A minibinder for a dinitrogenase cofactor biosynthesis domain

An arginine projects from a helix of the target, beside a nonpolar patch of phenylalanine and proline side chains. The target is a dinitrogenase iron-molybdenum cofactor biosynthesis domain-containing protein from the TACK group, and the design placed against this site is a helical minibinder of 65 residues. All structures and outcomes here are computed predictions, plausible but untested by experiment.

Target sequence: MIKIAPKKGHLGEKMVRLVIPTEDGNGLDARLSQHFGRAPYFVVVEIQGDKVASVQAVPNQSEHFGGYGLPPDLILQLRPDAVITFGMGPRAISRFQEAGVAVYRAQSETVKENVEAYLQGKLEELTEGCGKSRHGEECQKHQ

Starting binder: SEEEYEEEFRRWSTEEIFRFLAREIGEERVRRVLRKMSEESIERRYGWDPELYVALLILWRRLNQ

In silico complex, binder last:
Amino acid sequence: MIKIAPKKGHLGEKMVRLVIPTEDGNGLDARLSQHFGRAPYFVVVEIQGDKVASVQAVPNQSEHFGGYGLPPDLILQLRPDAVITFGMGPRAISRFQEAGVAVYRAQSETVKENVEAYLQGKLEELTEGCGKSRHGEECQKHQ
Amino acid sequence: SEEEYEEEFRRWSTEEIFRFLAREIGEERVRRVLRKMSEESIERRYGWDPELYVALLILWRRLNQ
Repeated sequence: MIKIAPKKGHLGEKMVRLVIPTEDGNGLDARLSQHFGRAPYFVVVEIQGDKVASVQAVPNQSEHFGGYGLPPDLILQLRPDAVITFGMGPRAISRFQEAGVAVYRAQSETVKENVEAYLQGKLEELTEGCGKSRHGEECQKHQ
Repeated sequence: SEEEYEEEFRRWSTEEIFRFLAREIGEERVRRVLRKMSEESIERRYGWDPELYVALLILWRRLNQ
């Protein structure tokens, strides 16, 4: 069971919790993993308003590292609002979508850079299959 | 994609796939998958990672034919 502090700010300004799979536990300076579920750590960043409120790193204790549970399930136990990663297979994307968790494509090597990009609205959301746009335009291309 | 990984790993020898998987998830775990798991269990446990899933499935099928 991964231990993480409960989300804060429910009675005040909206709190957003990001989970970022990383190669090390160095918080905002951690480097992202290329494969979300093989990452040795998950960095948990809490944002209140437009500011980073906290940063924690938790070890990936999935079956991949001799523990229990599958990586998507362990990430979901951290109760993220979004995950930031370089890539993710369609089965995992579907799992996060069913749980109401957005998945964003990382643009940079460090947690800090990707969190800044997230705050600026620069990260692209990853979706399963054909990504028909729901912003009023129909996209029929498969990319 | 799974299709791209399938095309790639089908070109690999059985030994090459085994060594790749041993590096990624450990030799003991690869051997346990080969001895103890069904295709359904491999999909359930590794389907979240298309590269690992396809490599394991191809290796498993080759050694169980």

The arginine is target R38. In the starting complex it forms salt bridges with binder E24, D49 and E51 and lies against binder L52, while binder W48 covers the nonpolar patch. Target R91 pairs with binder E2 and E43, and target E63 meets binder R29 and R45. Each mutant is made from, and compared with, the best design so far, called the baseline.

1. G47Q adds a polar side chain to a binder loop, where glycine only grazes target R91. In predicted binding, the advantage goes to the baseline by a wide margin. The mutant cannot be placed on the target with confidence. Glycine takes little room and allows backbone angles that other residues resist, and the loop may depend on either property.

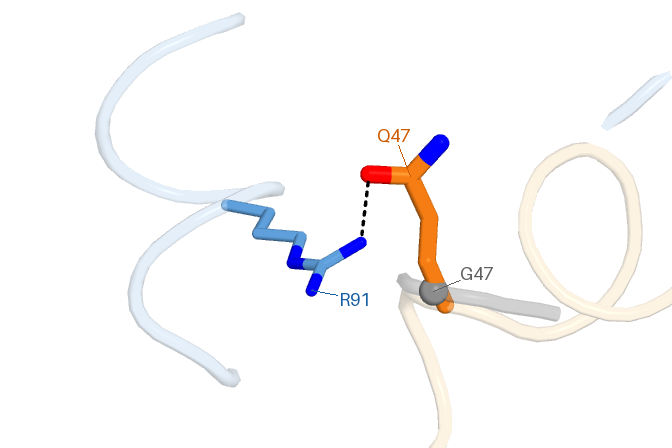
The G47Q edit beside target R91, with old side chains in gray, new ones in orange and target residues in blue throughout the close-ups. Each close-up shows one of several predicted models, with close polar atoms joined by dashes; the discussion ignores those that don't recur across predictions.

2. E24R reverses the charge of a residue in binder helix 2 that forms a salt bridge with target R38. The modelled effect on binding is strongly detrimental. No reliable arrangement of the complex emerges, probably because an attraction to R38 has become a repulsion between arginines.

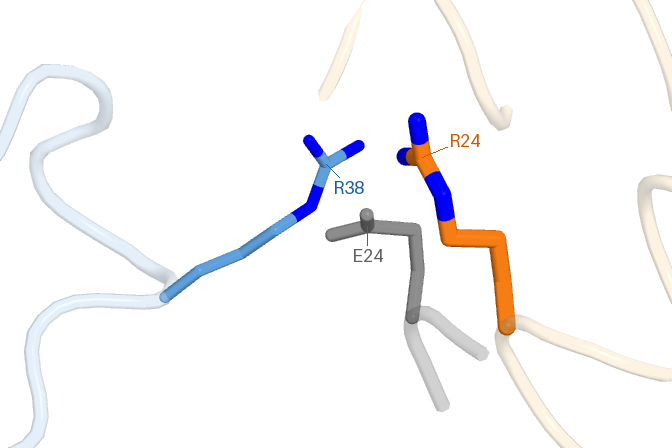
The E24R edit with target R38.

3. W48Y puts a smaller aromatic residue in the binder loop, where tryptophan rests against target F36, G37, P71 and P72. Against the target, the mutant is predicted to perform better than the baseline, and it becomes the new baseline. Tyrosine keeps the contacts with F36, P71 and P72 but gives up G37. Aromatic faces pack well against phenylalanine and proline rings, and the smaller ring may settle into this patch more comfortably, even though it covers less of it.

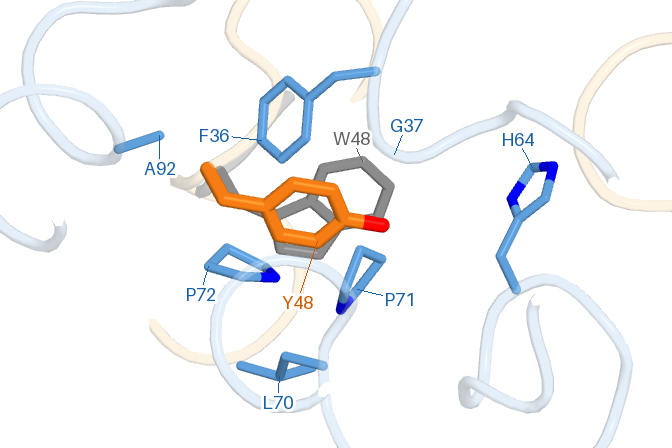
The W48Y edit among target F36, G37, H64, L70, P71, P72 and A92.

4. Y46F removes the hydroxyl from a tyrosine in binder helix 4 that makes no lasting contact with the target. The computed comparison of binding favors the mutant, so Y46F is carried forward with W48Y. Phenylalanine does not engage the target either, and the contacts leave the gain unexplained. An effect on the binder's own packing near the loop is one possibility.

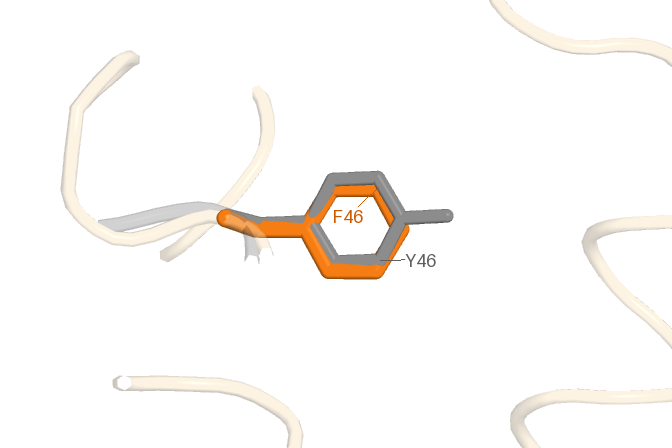
The Y46F edit, with no target residue near enough to draw.

5. Y48K replaces the binder's loop tyrosine, which lies on target F36, P71 and P72, with a flexible, positively charged chain. The effect on predicted binding is severely unfavorable. The model finds no dependable position for the binder. Lysine offers no flat ring to the patch, and burying its charge among nonpolar groups is likely to be costly.

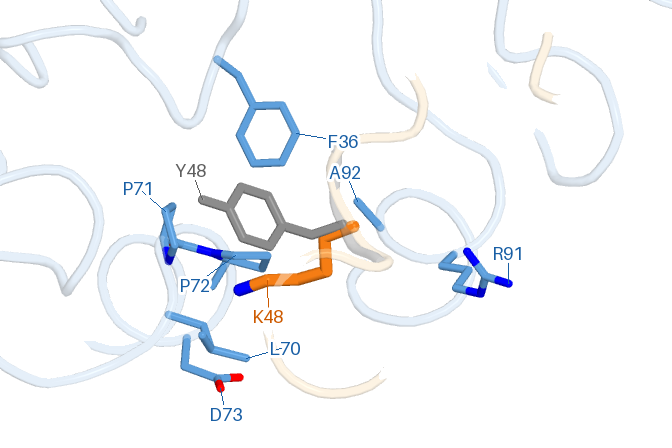
The Y48K mutant laid onto the earlier design's pose, with target F36, L70, P71, P72, D73, R91 and A92.

6. L52W enlarges a residue in binder helix 5 that leans on target R38. This mutant is expected to bind less well than the baseline. Tryptophan still meets R38 and also reaches target H64, and binder Y48 gains contact with target G37. However, binder R29 loses its hydrogen bond to the backbone of target E63. The bulky ring may fit less well than leucine, disturbing the neighboring interface by more than the added contacts repay.

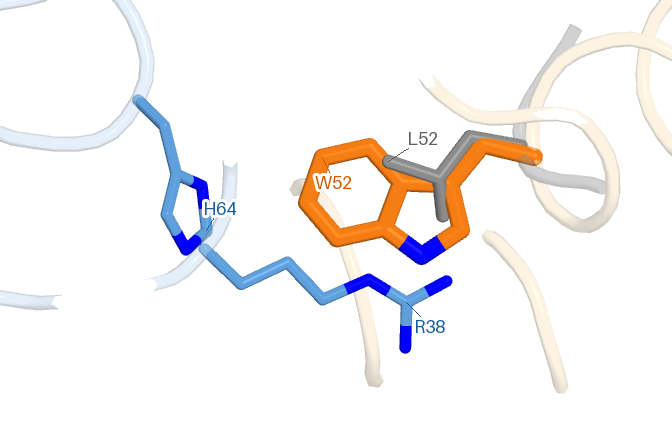
The L52W edit with target R38 and H64.

7. R29N shortens and neutralizes the arginine in binder helix 3 that donates a hydrogen bond to the backbone of target E63. On modelled binding, the baseline has a large advantage. Asparagine loses that bond and merely brushes target H64. Its amide can donate hydrogen bonds, but it probably lacks the reach needed here, and it brings no positive charge to complement the target glutamate.

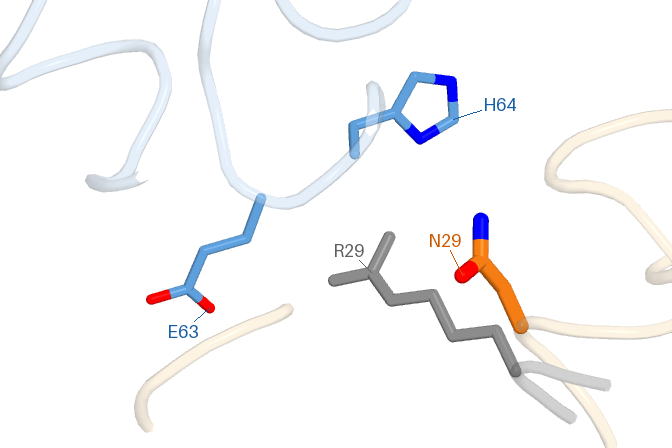
The R29N edit with target E63 and H64.

8. G47M places a long nonpolar side chain at the binder's loop glycine, which has only glancing contact with target R91. The predicted effect on binding is highly detrimental. Methionine does lie against R91, but the binder shifts on the target. Binder Y48 leaves target F36 and P71 for L70 and R91, binder R45 gains packing against target E63, and binder E43 loses its packing against R91. Taken with G47Q, this suggests that a sizable side chain here, polar or not, interferes with the seating of the loop.

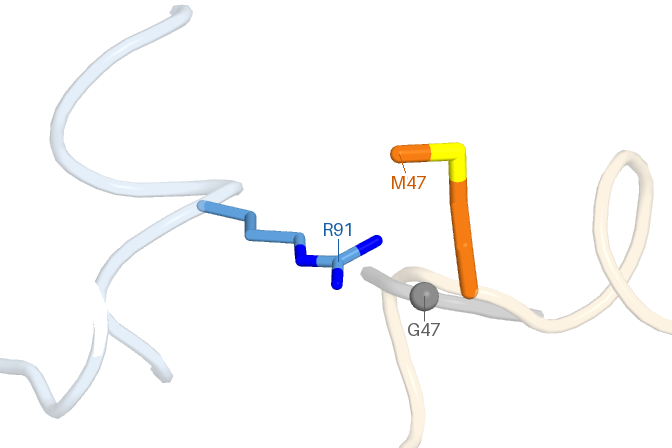
The G47M edit beside target R91.

9. R45H substitutes histidine for an arginine in binder helix 4 that forms a salt bridge with target E63. The mutant outperforms the baseline in predicted binding, and the baseline is now W48Y+Y46F+R45H. Histidine holds E63 through a hydrogen bond instead. An exposed salt bridge often contributes little because water competes for both charges, so a shorter side chain with less motion to lose may engage the same partner at lower cost.

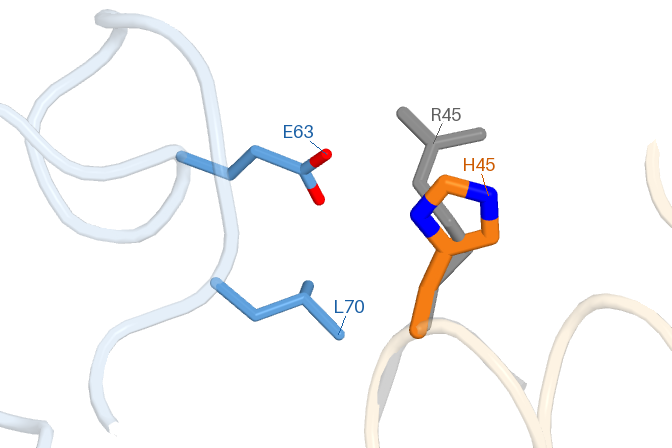
The R45H edit with target E63 and L70.

10. R44E reverses a charge in binder helix 4, at a residue that only skims target L70. In computed binding the result is a tie, and the baseline stays. Glutamate has the same marginal contact with L70. Neither side chain forms a salt bridge with the target, which may be why the sign of the charge matters so little.

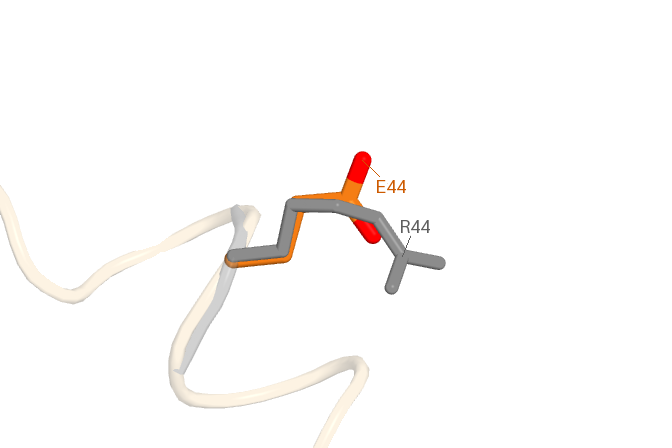
The R44E edit, with no target residue within drawing distance.

11. I58V trims one carbon from a residue in binder helix 5 that has no persistent partner on the target. The predicted effect on binding is neutral, and the edit is not kept. Valine likewise stays out of the interface. Both residues are branched and nonpolar, so the helix probably accommodates either.

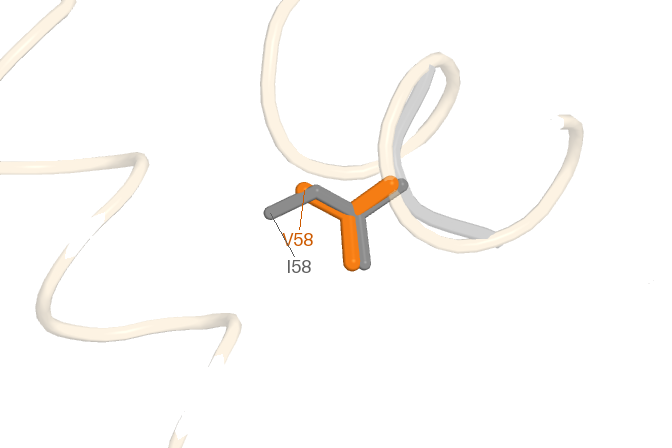
The I58V edit, with no target residue close enough to show.

12. K36E exchanges a positive charge for a negative one in binder helix 3, where lysine makes no regular contact with the target. The mutant is expected to bind on par with the baseline, which is retained. Glutamate finds no steady partner on the target either. Both side chains suit helices and interact well with water, which may make them interchangeable here.

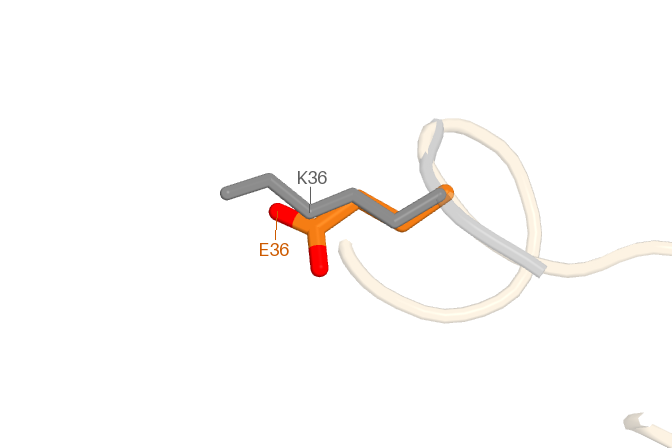
The K36E edit, with the target too distant to be drawn.

13. M37F introduces an aromatic ring in a binder loop, replacing a methionine that does not consistently touch the target. Neither design has a clear advantage in modelled binding, so methionine stays. Phenylalanine makes no lasting target contact, and its extra nonpolar surface apparently adds nothing to the interface.

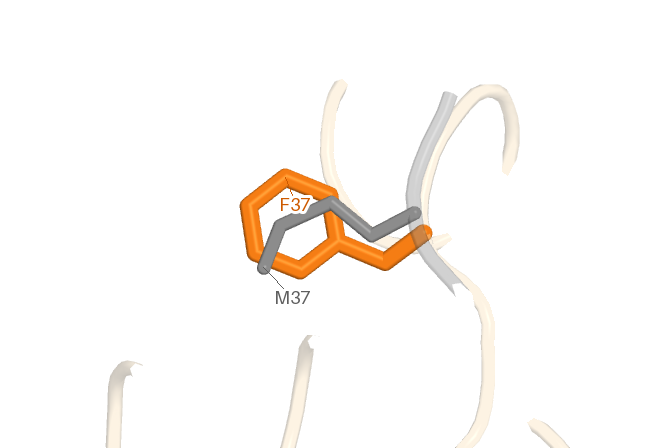
The M37F edit, with no target residue near enough to appear.

14. Y48I puts a branched aliphatic residue in place of the binder's loop tyrosine, which contacts target F36, P71 and P72. The computed effect on binding is very unfavorable. The complex no longer has a well-defined arrangement. Since isoleucine is hydrophobic, nonpolar character alone seems insufficient. The results for tryptophan, tyrosine, lysine and isoleucine together point to a need for a flat aromatic face.

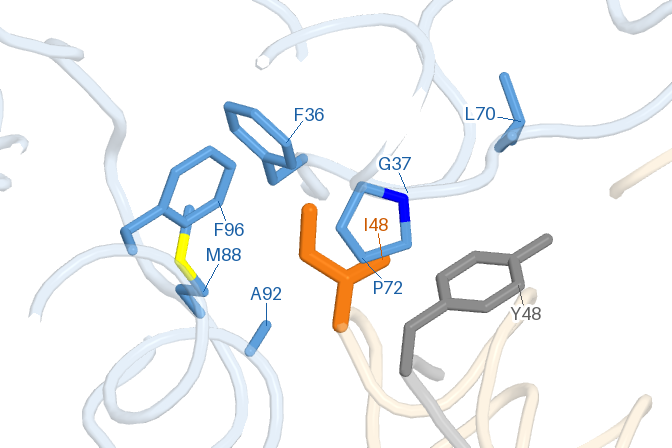
The Y48I edit among target F36, G37, L70, P72, M88, A92 and F96.

15. D49N converts a binder loop aspartate, which forms a salt bridge with target R38, into its neutral amide. The mutant is predicted to perform far worse than the baseline, and its placement on the target becomes uncertain. Because the two side chains are nearly the same size and shape, the lost negative charge beside R38 is the likeliest cause.

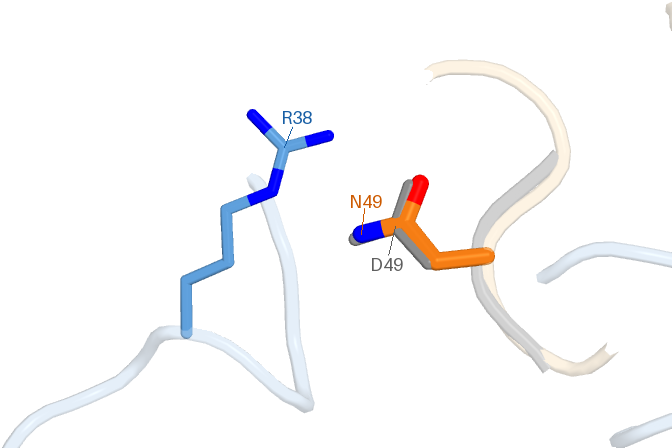
The D49N mutant laid onto the earlier design's pose, with target R38.

16. L52M replaces the leucine of binder helix 5 that rests on target R38 with an unbranched, more flexible side chain. In predicted binding, the advantage lies with the baseline. Methionine contacts target H64 instead of R38. Both it and tryptophan reach H64 without net benefit, which suggests that leucine's compact fit against R38 is worth more than added reach.

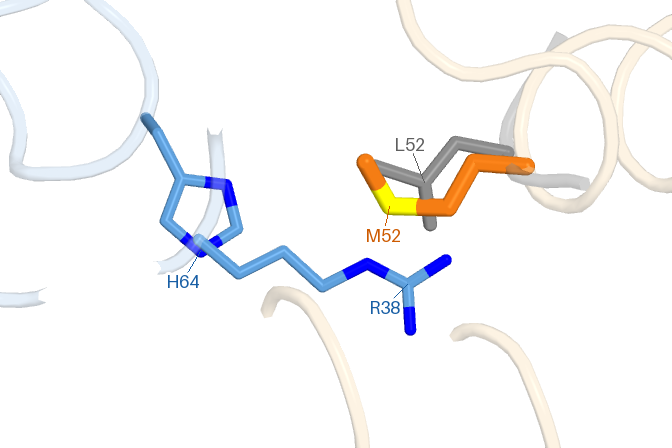
The L52M edit with target R38 and H64.

The best design overall is W48Y+Y46F+R45H. It is predicted to bind far better than the starting design, and its interface is modelled with confidence.

Final binder: SEEEYEEEFRRWSTEEIFRFLAREIGEERVRRVLRKMSEESIERHFGYDPELYVALLILWRRLNQ

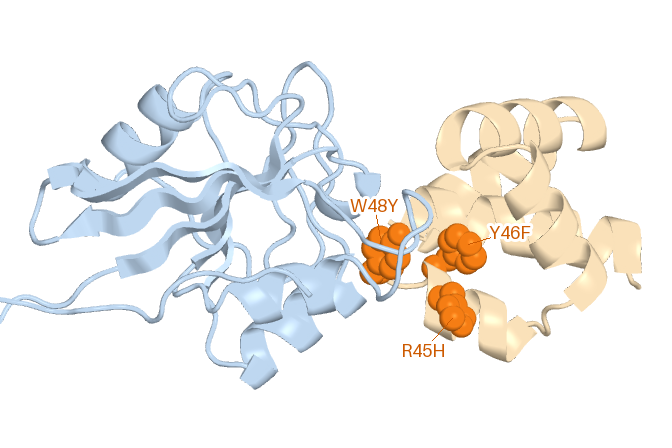
The whole final complex, with the target in pale blue, the binder in pale orange and the side chains that differ from the start as orange spheres.

Against this target, the predictions favor an aromatic ring at binder position 48 to cover target F36, P71 and P72, with tyrosine preferred to tryptophan. Next to it they favor glycine at 47, and phenylalanine over tyrosine at 46, although that ring makes no steady contact with the target. Around target R38, they favor acidic side chains at binder 24 and 49 and a compact leucine at 52. At target E63, they favor a long, positive hydrogen-bond donor at binder 29, whose arginine also forms a salt bridge with E63 in the final design, and histidine over arginine at 45.

The remaining contacts pair binder E51 with target R38, binder E2 and E43 with target R91, and binder P50 with target G89, but no mutant tests their importance. Binder positions 36, 37, 44 and 58 each tolerate the one edit tried. The predictions argue against removing or reversing the negative charges facing R38, shortening the donor at 29, adding bulk at 47, lengthening the side chain at 52, or giving up the aromatic ring at 48.